A binding site made mostly of β-strands poses a problem of fit. This one, on peroxynitrite isomerase, mixes nonpolar side chains with charged groups and backbone amides, and a binder has to cover the former while compensating any polar group that it strips of water. The binder examined here was a nanobody (VHH).

Target sequence: MLDADSDDLRSGPDLHPALLSLLPLVGTWCGEGQVGYPTIEGQHYRQEVRFAHDGRPFLAYSASAVLLGPDGDVVRRSAREVGWWRAADGDRFEVLLAHPTGIVEIYLGTAAGPTSWELSTDVVVRTQTAKEVTANHRLYGIVDGALLYAVDMAAVGQPLQPHLSARLERTSG

Starting nanobody: QLQLVESGGGLVQAGGSMRLSCAASRNDFYFRAGWHRQAPGKQRELVAKIIFDIINYADSVKGRFTISRDNTKNTVYLQMNSLKVEDTAVYYCAAFDLDKNKDYWGQGTQVTVSS

In silico complex, binder last:
């Protein structure tokens, strides 16, 4: 009972019908991405992303990264985020997301196609000590079995523009 | 590095039509691509974007302009119908390079609509 979250549709509880537009995301995904922004030198990271469920109308979402050096060696642990992708009406969904950097976000999302999803922040809030982030836009797509994403960010006086992108391969699910 | 080359611009009479093309050196159009324009003395503005299978237009061009792509030719098109003098601008193609985490822009093509 307490271990009911599954990232493998072939076992565990049936996926809730309201999540059918998100079904291709279920699984664990690992790969590499890059971070940039006008105020930041570019860096590379390796990331694990997991979408799991317990049969209720939401996916448990987590992402954890390590920073990579020029030779591809792990330098240190890096960003992580946790939250839920929850069903709404039709092809719409909502994402609740929390970050250790002091940011909490609510996204409004739409399945943009059978294997693509677009998210835009509805609310971005920050703790008193967190950096100013005013908006994020996320685009996810599955292409040739790989999960691709791009995150645009508006922060620290800069308009919405590219911040993160990655290519991840399915490792379970 | 992704390179984008626009073509098809020129002079056209109001009420006329024109088709712009944007050829890319690689095909990342399944992620996101679009057309922007900049009229003299104005900020660059989005005209149309295509993200996977989702298409969006600026309100000022809805019903008159159509964006499309041909992935076999690495090309994105903008069909512009019922052109108005207000559509006069330099038109720029943009596309996202996932591996570089960056949008790339073409050099622009001039569209001039005469009354």
């Amino acid at each position: 009972m307490l271990d009911a979250d599954s990232d493998d549709l072939r076992s565990g509880p049936d996926l809730h019908p309201a999540l059918l537009s998100l079904l291709p995301l279920v699984g664990t995904w690992c790969g590499e991405g890059q971070v940039g922004y006008p105020t930041i030198e570019g860096q590379h990271y390796r990331q694990e992303v997991r979408f799991a469920h317990d049969g209720r109308p939401f996916l448990a979402y987590s992402a954890s990264a390590v920073l990579l050096g020029p030779d591809g060696d792990v330098v240190r642990r890096s960003a992580r985020e946790v939250g839920w992708w929850r069903a709404a009406d039709g092809d719409r969904f909502e994402v609740l997301l929390a970050h250790p950097t002091g940011i909490v976000e609510i996204y409004l999302g739409t399945a943009a196609g059978p294997t693509s999803w677009e998210l835009s922040t509805d609310v971005v809030v920050r703790t008193q000590t967190a950096k100013e982030v005013t908006a994020n836009h996320r685009l996810y797509g599955i292409v040739d079995g790989a999960l691709l994403y791009a995150v645009d960010m508006a922060a620290v006086g800069q308009p919405l523009q590219p911040h993160l992108s990655a290519r991840l391969e399915r490792t379970s699910g | 590095q992704l390179q984008l080359v626009e073509s098809g611009g020129g002079l056209v009479q109001a009420g006329g039509s024109m088709r712009l093309s944007c050829a890319a050196s690689r095909n990342d159009f399944y992620f996101r691509a679009g057309w922007h324009r900049q009229a003299p003395g104005k900020q660059r503005e989005l005209v149309a974007k295509i993200i996977f299978d989702i298409i969006n237009y600026a309100d000022s061009v809805k019903g008159r302009f159509t964006i499309s792509r041909d992935n076999t030719k690495n090309t994105v098109y903008l069909q512009m119908n019922s052109l108005k003098v207000e559509d006069t601008a330099v038109y720029y193609c943009a596309a996202f390079d996932l591996d570089k985490n960056k949008d790339y822009w073409g050099q622009g093509t001039q569209v001039t609509v005469s009354s």

All structures and effects on binding are a prediction model's presumably reasonable guesses, not measurements. Residues are numbered sequentially along each chain, not by an antibody scheme. Each design was made from, and compared with, the best one so far, called the reference, which at first was the starting nanobody.

## Design 1: Arg32 to Asn

The Arg32 to Asn variant's affinity was estimated to be far lower than that of the reference. Arg32, in CDR1, had formed a salt bridge with target Asp152, and the variant could not be placed reliably. Asparagine is shorter and uncharged, so it presumably could not replace that pairing.

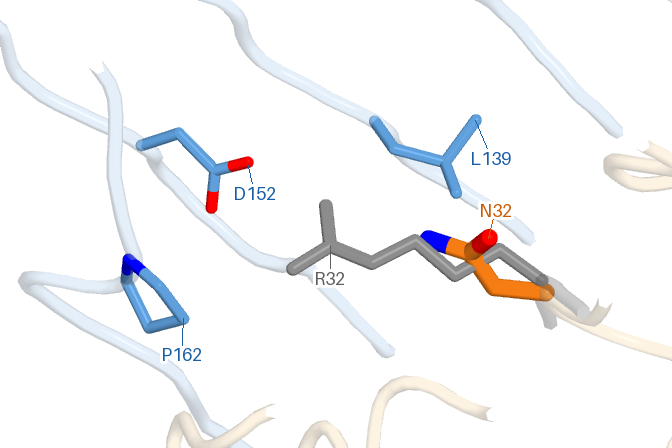
Arg32 to Asn, overlaid on the earlier pose, with the old side chain gray, the new one orange, and target Leu139, Asp152 and Pro162 blue. Here and below, any dashes link polar atoms that lie close in one sampled model; the text counts only contacts that most of the models share.

## Design 2: Asn101 to Gln

Asn101 to Gln, in CDR3, gave a much looser predicted binder. Asn101 had hydrogen-bonded to the backbone of target His163 and rested against Leu164 and Ser165. With glutamine, no dependable binding mode emerged. The amide was preserved, which suggests that the added length was the difficulty.

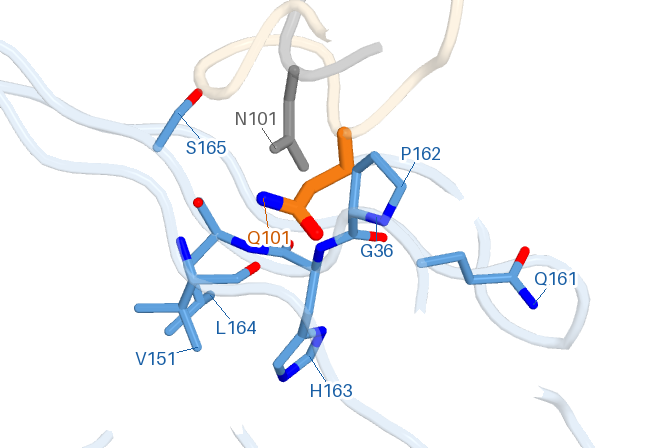
Asn101 to Gln, overlaid on the earlier pose, near target His163, Leu164 and Ser165.

## Design 3: Phe31 to Tyr

Here Phe31 to Tyr sharply lowered predicted binding. This CDR1 ring had lain against target Leu139, Leu148, Tyr149 and Ala150, and the variant's position was uncertain. A largely nonpolar patch may have offered the added hydroxyl neither room nor a partner.

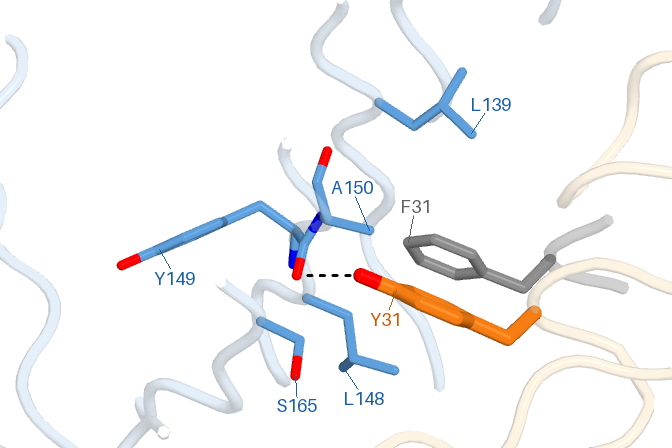
Phe31 to Tyr beside target Leu139, Leu148, Tyr149 and Ala150.

## Design 4: Arg32 to Tyr and Ile51 to Tyr

With Arg32 to Tyr and Ile51 to Tyr together, estimated affinity fell below that of the reference. Tyr32 only grazed target Leu139, and the salt bridge to Asp152 was gone. In CDR2, Tyr51 kept isoleucine's contact with target Leu139 and added a hydrogen bond to Glu118. The lost charge pair may have outweighed that gain, although neither substitution was tested alone.

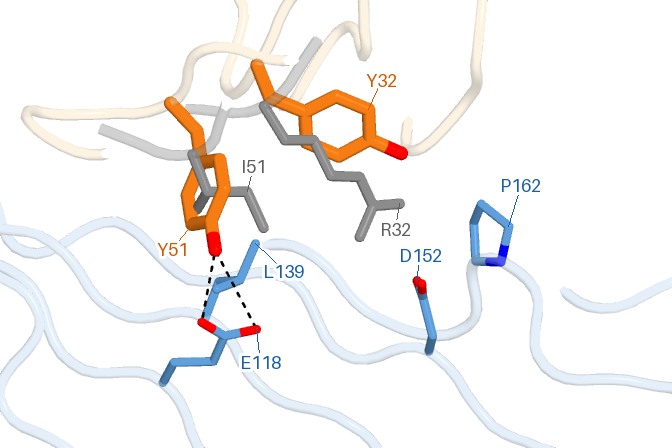
Arg32 to Tyr and Ile51 to Tyr with target Glu118, Leu139 and Asp152.

## Design 5: Leu98 to Trp

Leu98 to Trp produced a looser binder in the prediction. This CDR3 leucine had contacted target Leu148, Ser165, Ala166 and Arg167. Tryptophan kept the backbone hydrogen bond to Ser165 but lay against Leu148, Tyr149 and Ala150. Binder Phe31 lost target Leu139 and Tyr149, and binder Tyr30 lost target Val143. The bulky indole apparently crowded CDR1, at a cost that a new hydrogen bond from binder Asp53 to target Ser116 did not repay.

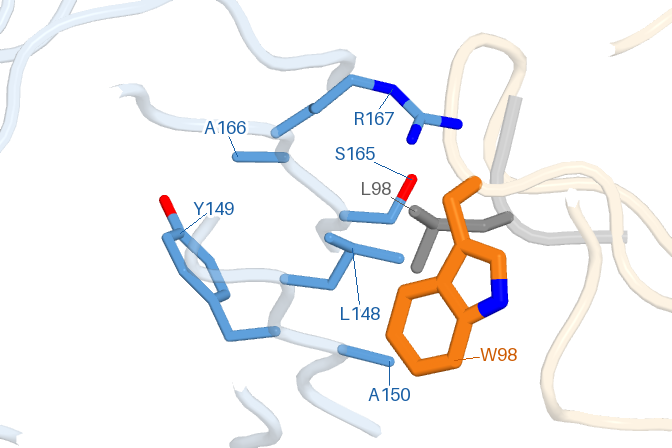
Leu98 to Trp among target Leu148, Tyr149, Ala150 and Ser165.

## Design 6: Tyr30 to Ala

Tyr30 to Ala kept predicted binding about steady. The CDR1 tyrosine had leaned on target Val143, whereas alanine made no lasting contact. That interaction therefore seemed to contribute little, a reminder that touching the target need not mean holding it. The reference kept Tyr30.

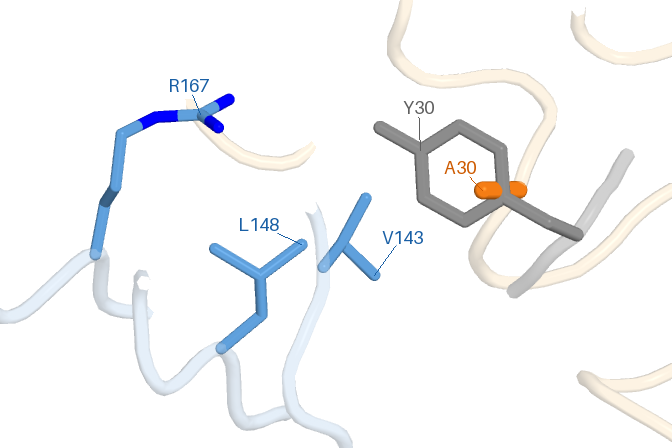
Tyr30 to Ala near target Val143, Leu148 and Arg167.

## Design 7: Asp99 to Arg

The affinity of the Asp99 to Arg variant was estimated to be far below that of the reference. Asp99, in CDR3, had made a salt bridge with target Arg167, and the variant gave no convincing complex. Reversing the charge probably set two positive groups against each other.

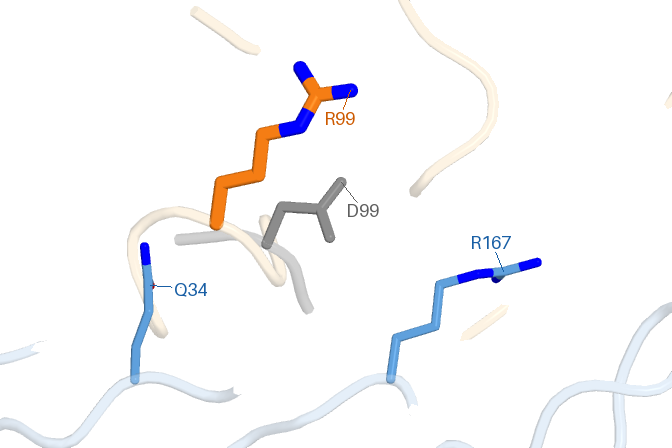
Asp99 to Arg with target Gln34 and Arg167.

## Design 8: Asn101 to Ala

Asn101 to Ala yielded a tighter predicted binder, which became the reference. Alanine gave up the hydrogen bond to target His163 and the contact with Ser165, but stayed against Leu164 and also met Gln34. Taken with the glutamine result, this suggests a preference for a small side chain. An interface hydrogen bond does not always repay the cost of desolvating an amide.

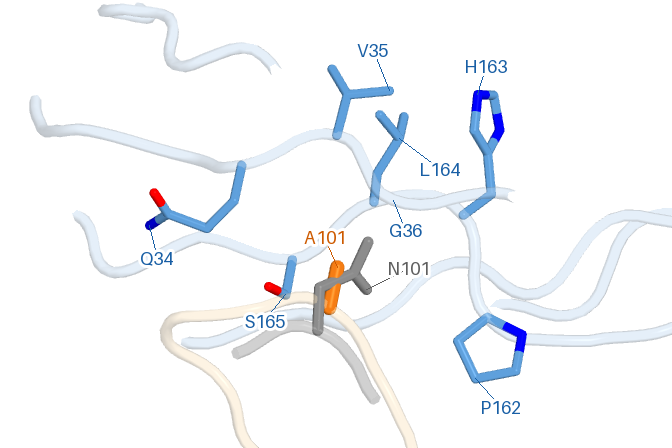
Asn101 to Ala beside target Gln34, His163, Leu164 and Ser165.

## Design 9: Phe52 to Gly

Here Phe52 to Gly greatly weakened computed binding. The CDR2 ring had covered target Ser116, Leu139, Tyr140, Gly141 and Val143, while glycine held no consistent contact. Binder Tyr30 also lost target Val143, and binder Leu98 lost target Arg167. Removing the ring likely left a broad patch uncovered and loosened the wider interface.

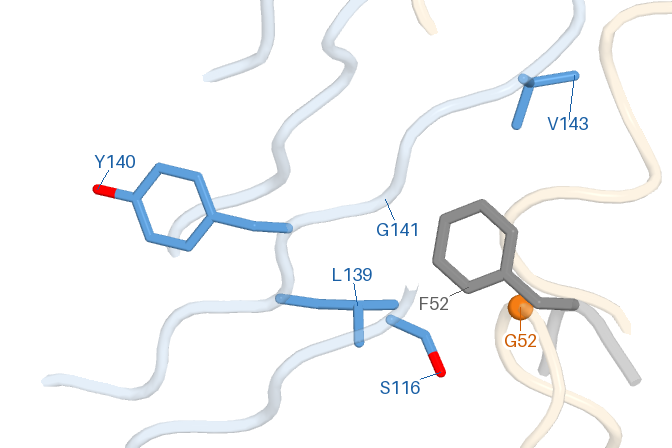
Phe52 to Gly over target Ser116, Leu139, Tyr140, Gly141 and Val143.

## Design 10: Phe31 to Asn

Estimated affinity for the Phe31 to Asn variant was far lower than for the reference. Phenylalanine had still rested on target Leu139, Leu148, Tyr149 and Ala150, but with asparagine the nanobody had no trustworthy placement. Since a larger and a smaller polar residue both fared badly, polarity seemed a likelier cause than size.

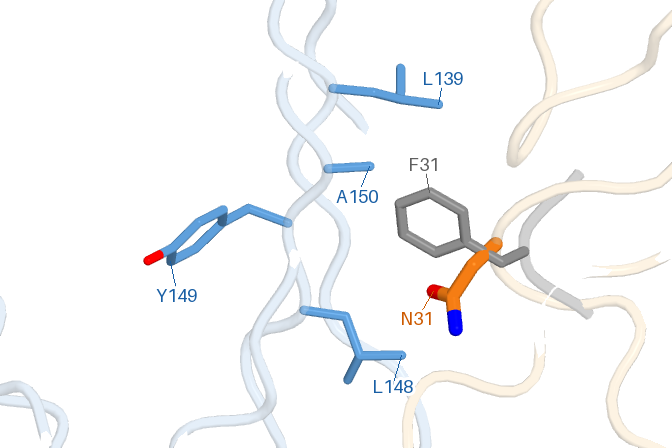
Phe31 to Asn facing target Leu139, Leu148, Tyr149 and Ala150.

## Design 11: Phe31 to Leu

Phe31 to Leu made a tighter modelled binder and was carried forward alongside Ala101. Leucine retained target Leu139 and Ala150 but not Leu148 or Tyr149, and binder Leu98 lost its packing against target Ser165 and Arg167. These losses do not explain the gain. Perhaps a smaller nonpolar side chain fitted with less strain.

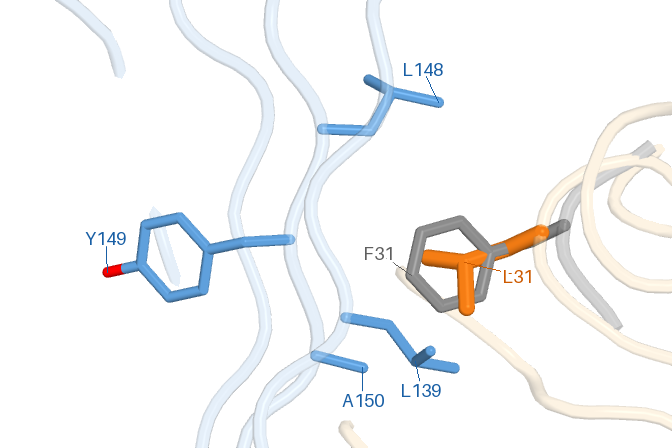
Phe31 to Leu with target Leu139, Leu148, Tyr149 and Ala150.

## Design 12: Phe52 to Tyr

Phe52 to Tyr lowered expected binding severely. In the reference, the ring touched target Ser116, Tyr140, Gly141, Val143 and Leu148, whereas the variant had no well-defined binding mode. Aromatic character alone seemed insufficient, and the hydroxyl may have clashed or been buried without a partner.

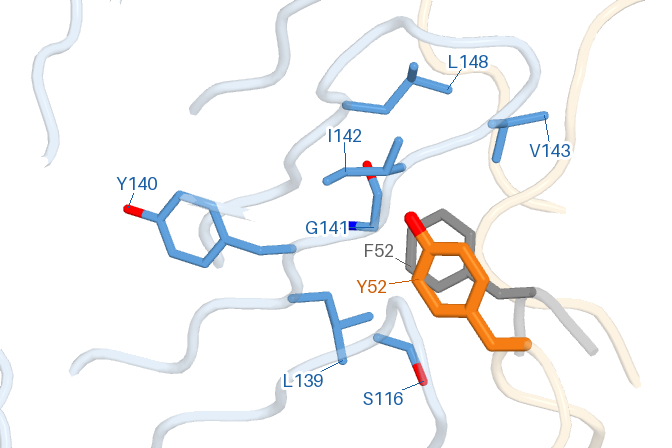
Phe52 to Tyr near target Ser116, Tyr140, Gly141, Val143 and Leu148.

## Design 13: Lys102 to Tyr

The Lys102 to Tyr variant's affinity was estimated to be lower than that of the reference. The CDR3 lysine had lain against target Gly36. Tyrosine merely brushed target Pro162, and binder Ala101 lost target Gln34. A rigid ring may have followed this surface less well than a flexible chain.

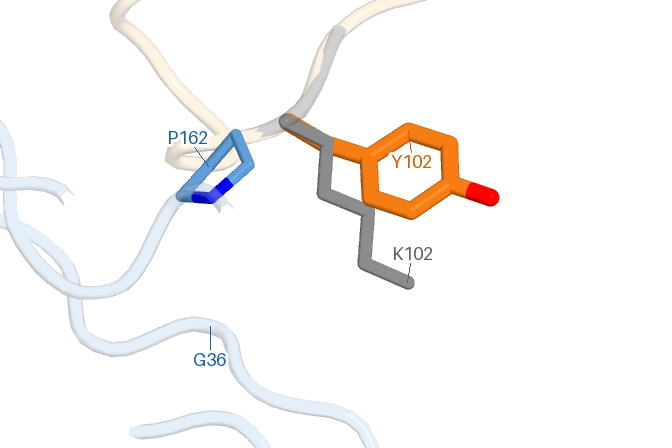
Lys102 to Tyr with target Gly36 and Pro162.

## Design 14: Asp99 to Tyr

Asp99 to Tyr resulted in a looser predicted binder. In this reference, Asp99 only skimmed target Gln34 and no longer bridged to Arg167. Tyrosine reached target Gly42, Gln43 and His44, hydrogen-bonding to the Gly42 backbone, and binder Leu98 regained its packing against target Ser165. The added contacts do not account for the decline, though the negative charge, absent in both variants at this position, may have mattered.

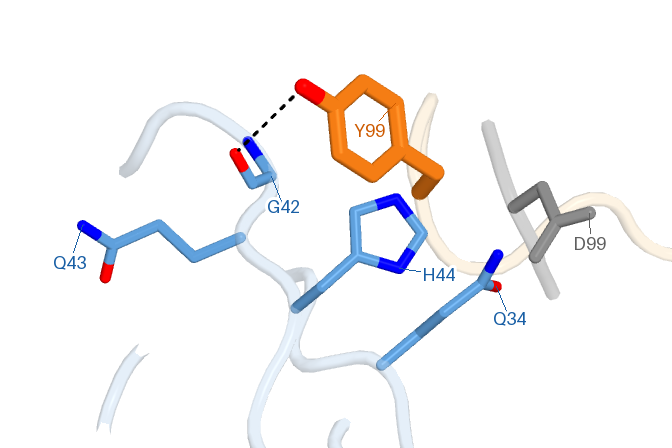
Asp99 to Tyr, with the old binder overlaid on the new pose, near target Gln34, Gly42, Gln43 and His44.

## Design 15: Leu98 to Ser and Ala101 to Leu

Together, Leu98 to Ser and Ala101 to Leu greatly reduced modelled binding. Ser98 kept the backbone hydrogen bond to target Ser165 but lost Leu148 and Ala166. Leu101 spread beyond target Gln34 and Leu164 to Val35, Gly36, His163 and Ser165. Binder Phe96 lost target Ala150 and Ser165, although binder Phe52 gained target Leu139 and binder Asp53 hydrogen-bonded to target Ser116. Lost nonpolar packing at 98, added bulk at 101, or both could have been responsible.

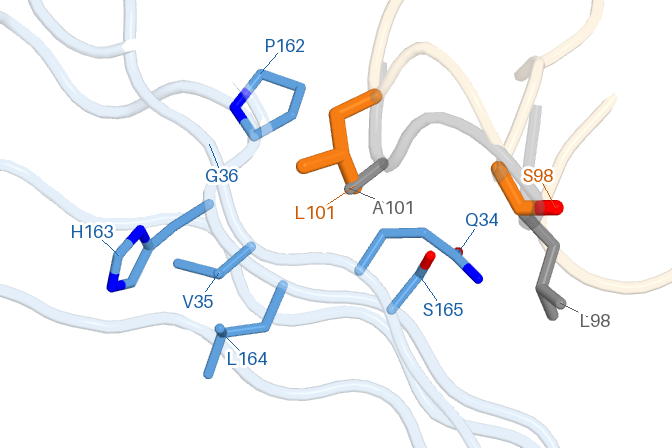
Leu98 to Ser and Ala101 to Leu with target Gln34, Val35, Gly36, His163, Leu164 and Ser165.

## Design 16: Leu31 to Val and Ile54 to Glu

The variant combining Leu31 to Val and Ile54 to Glu had a higher estimated affinity and became the reference. Where leucine had pressed on target Leu139 and Ala150, Val31 touched these and Leu148 only lightly. Glu54, in CDR2, kept isoleucine's contact with target Ala112 and added Gly113. Binder Phe52 and Leu98 regained packing against target Leu139 and Ser165, respectively. The loops may have settled more closely, but neither substitution can be credited alone.

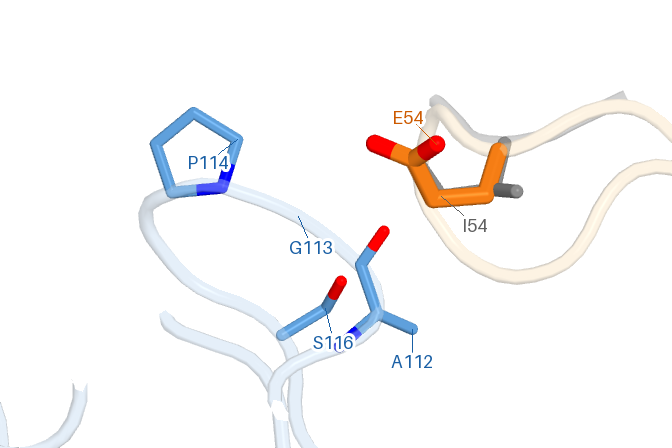
Ile54 to Glu beside target Ala112, Gly113, Pro114 and Ser116.

## Design 17: Phe52 to Gly

Phe52 to Gly, evaluated in this new background, gave a far looser predicted binder. The ring had spanned target Ser116, Leu139, Tyr140, Gly141, Val143 and Leu148, and without it no reliable complex was obtained. The gains elsewhere had apparently not made this anchor dispensable.

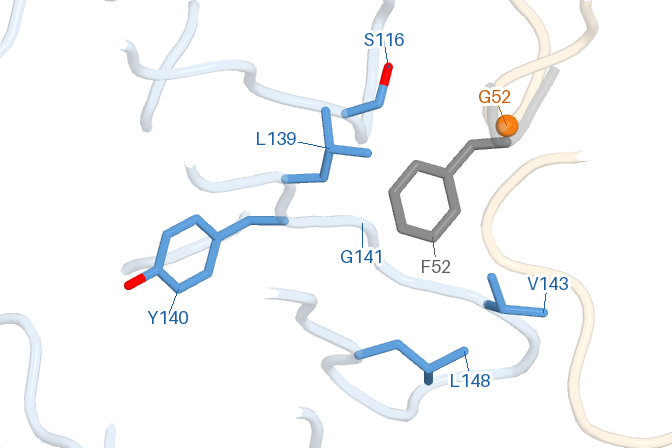
Phe52 to Gly, overlaid on the earlier pose, with target Ser116, Leu139, Tyr140, Gly141, Val143 and Leu148.

## Design 18: Leu98 to Ile

Here Leu98 to Ile left computed binding about level, and the reference kept leucine. Isoleucine preserved the contacts with target Leu148 and Ala146's strand neighbourhood only in part: it held Leu148, Ala166 and the backbone hydrogen bond to Ser165, but no longer packed against Ser165 or Arg167. Binder Asp103 also lost target Pro162. An aliphatic side chain of the same size seemed sufficient.

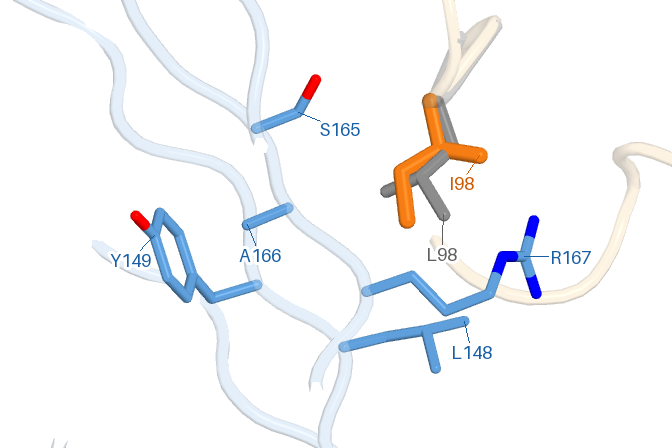
Leu98 to Ile among target Leu148, Ser165, Ala166 and Arg167.

## What the target asked of a binder

Design 16 was the best overall, with far better predicted binding than the start. It differed from the start by Phe31 to Val, Ile54 to Glu and Asn101 to Ala.

Final nanobody: QLQLVESGGGLVQAGGSMRLSCAASRNDFYVRAGWHRQAPGKQRELVAKIIFDEINYADSVKGRFTISRDNTKNTVYLQMNSLKVEDTAVYYCAAFDLDKAKDYWGQGTQVTVSS

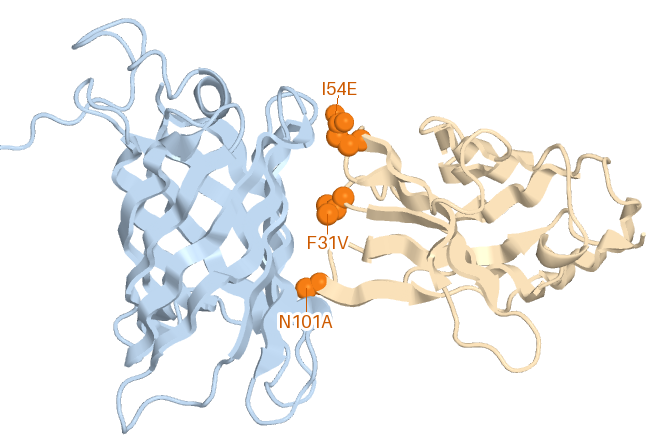
The whole final complex, with the target pale blue, the binder pale orange, and the side chains that differ from the start as orange spheres.

The predictions favored a nonpolar core supported by a charge pair. Binder Phe52 covered the target strand around Gly141 and tolerated neither removal of its ring nor an added hydroxyl. Binder position 98 suited leucine or isoleucine against target Leu148 and Ala166, with a backbone hydrogen bond to Ser165. Binder Arg32 paired with target Asp152, and both designs lacking it fared worse. Binder Ile51 and Phe96 also lined the interface, but neither was varied alone.

Around that core, the predictions favored a modest aliphatic residue at binder position 31, alanine at 101, and retention of Asp99 and Lys102. Glu54 was supported only in combination with Val31, while Tyr30 could be trimmed with little effect. They argued against polar groups at 31, tryptophan at 98, a positive charge at 99, tyrosine at 99 or 102, and long side chains at 101.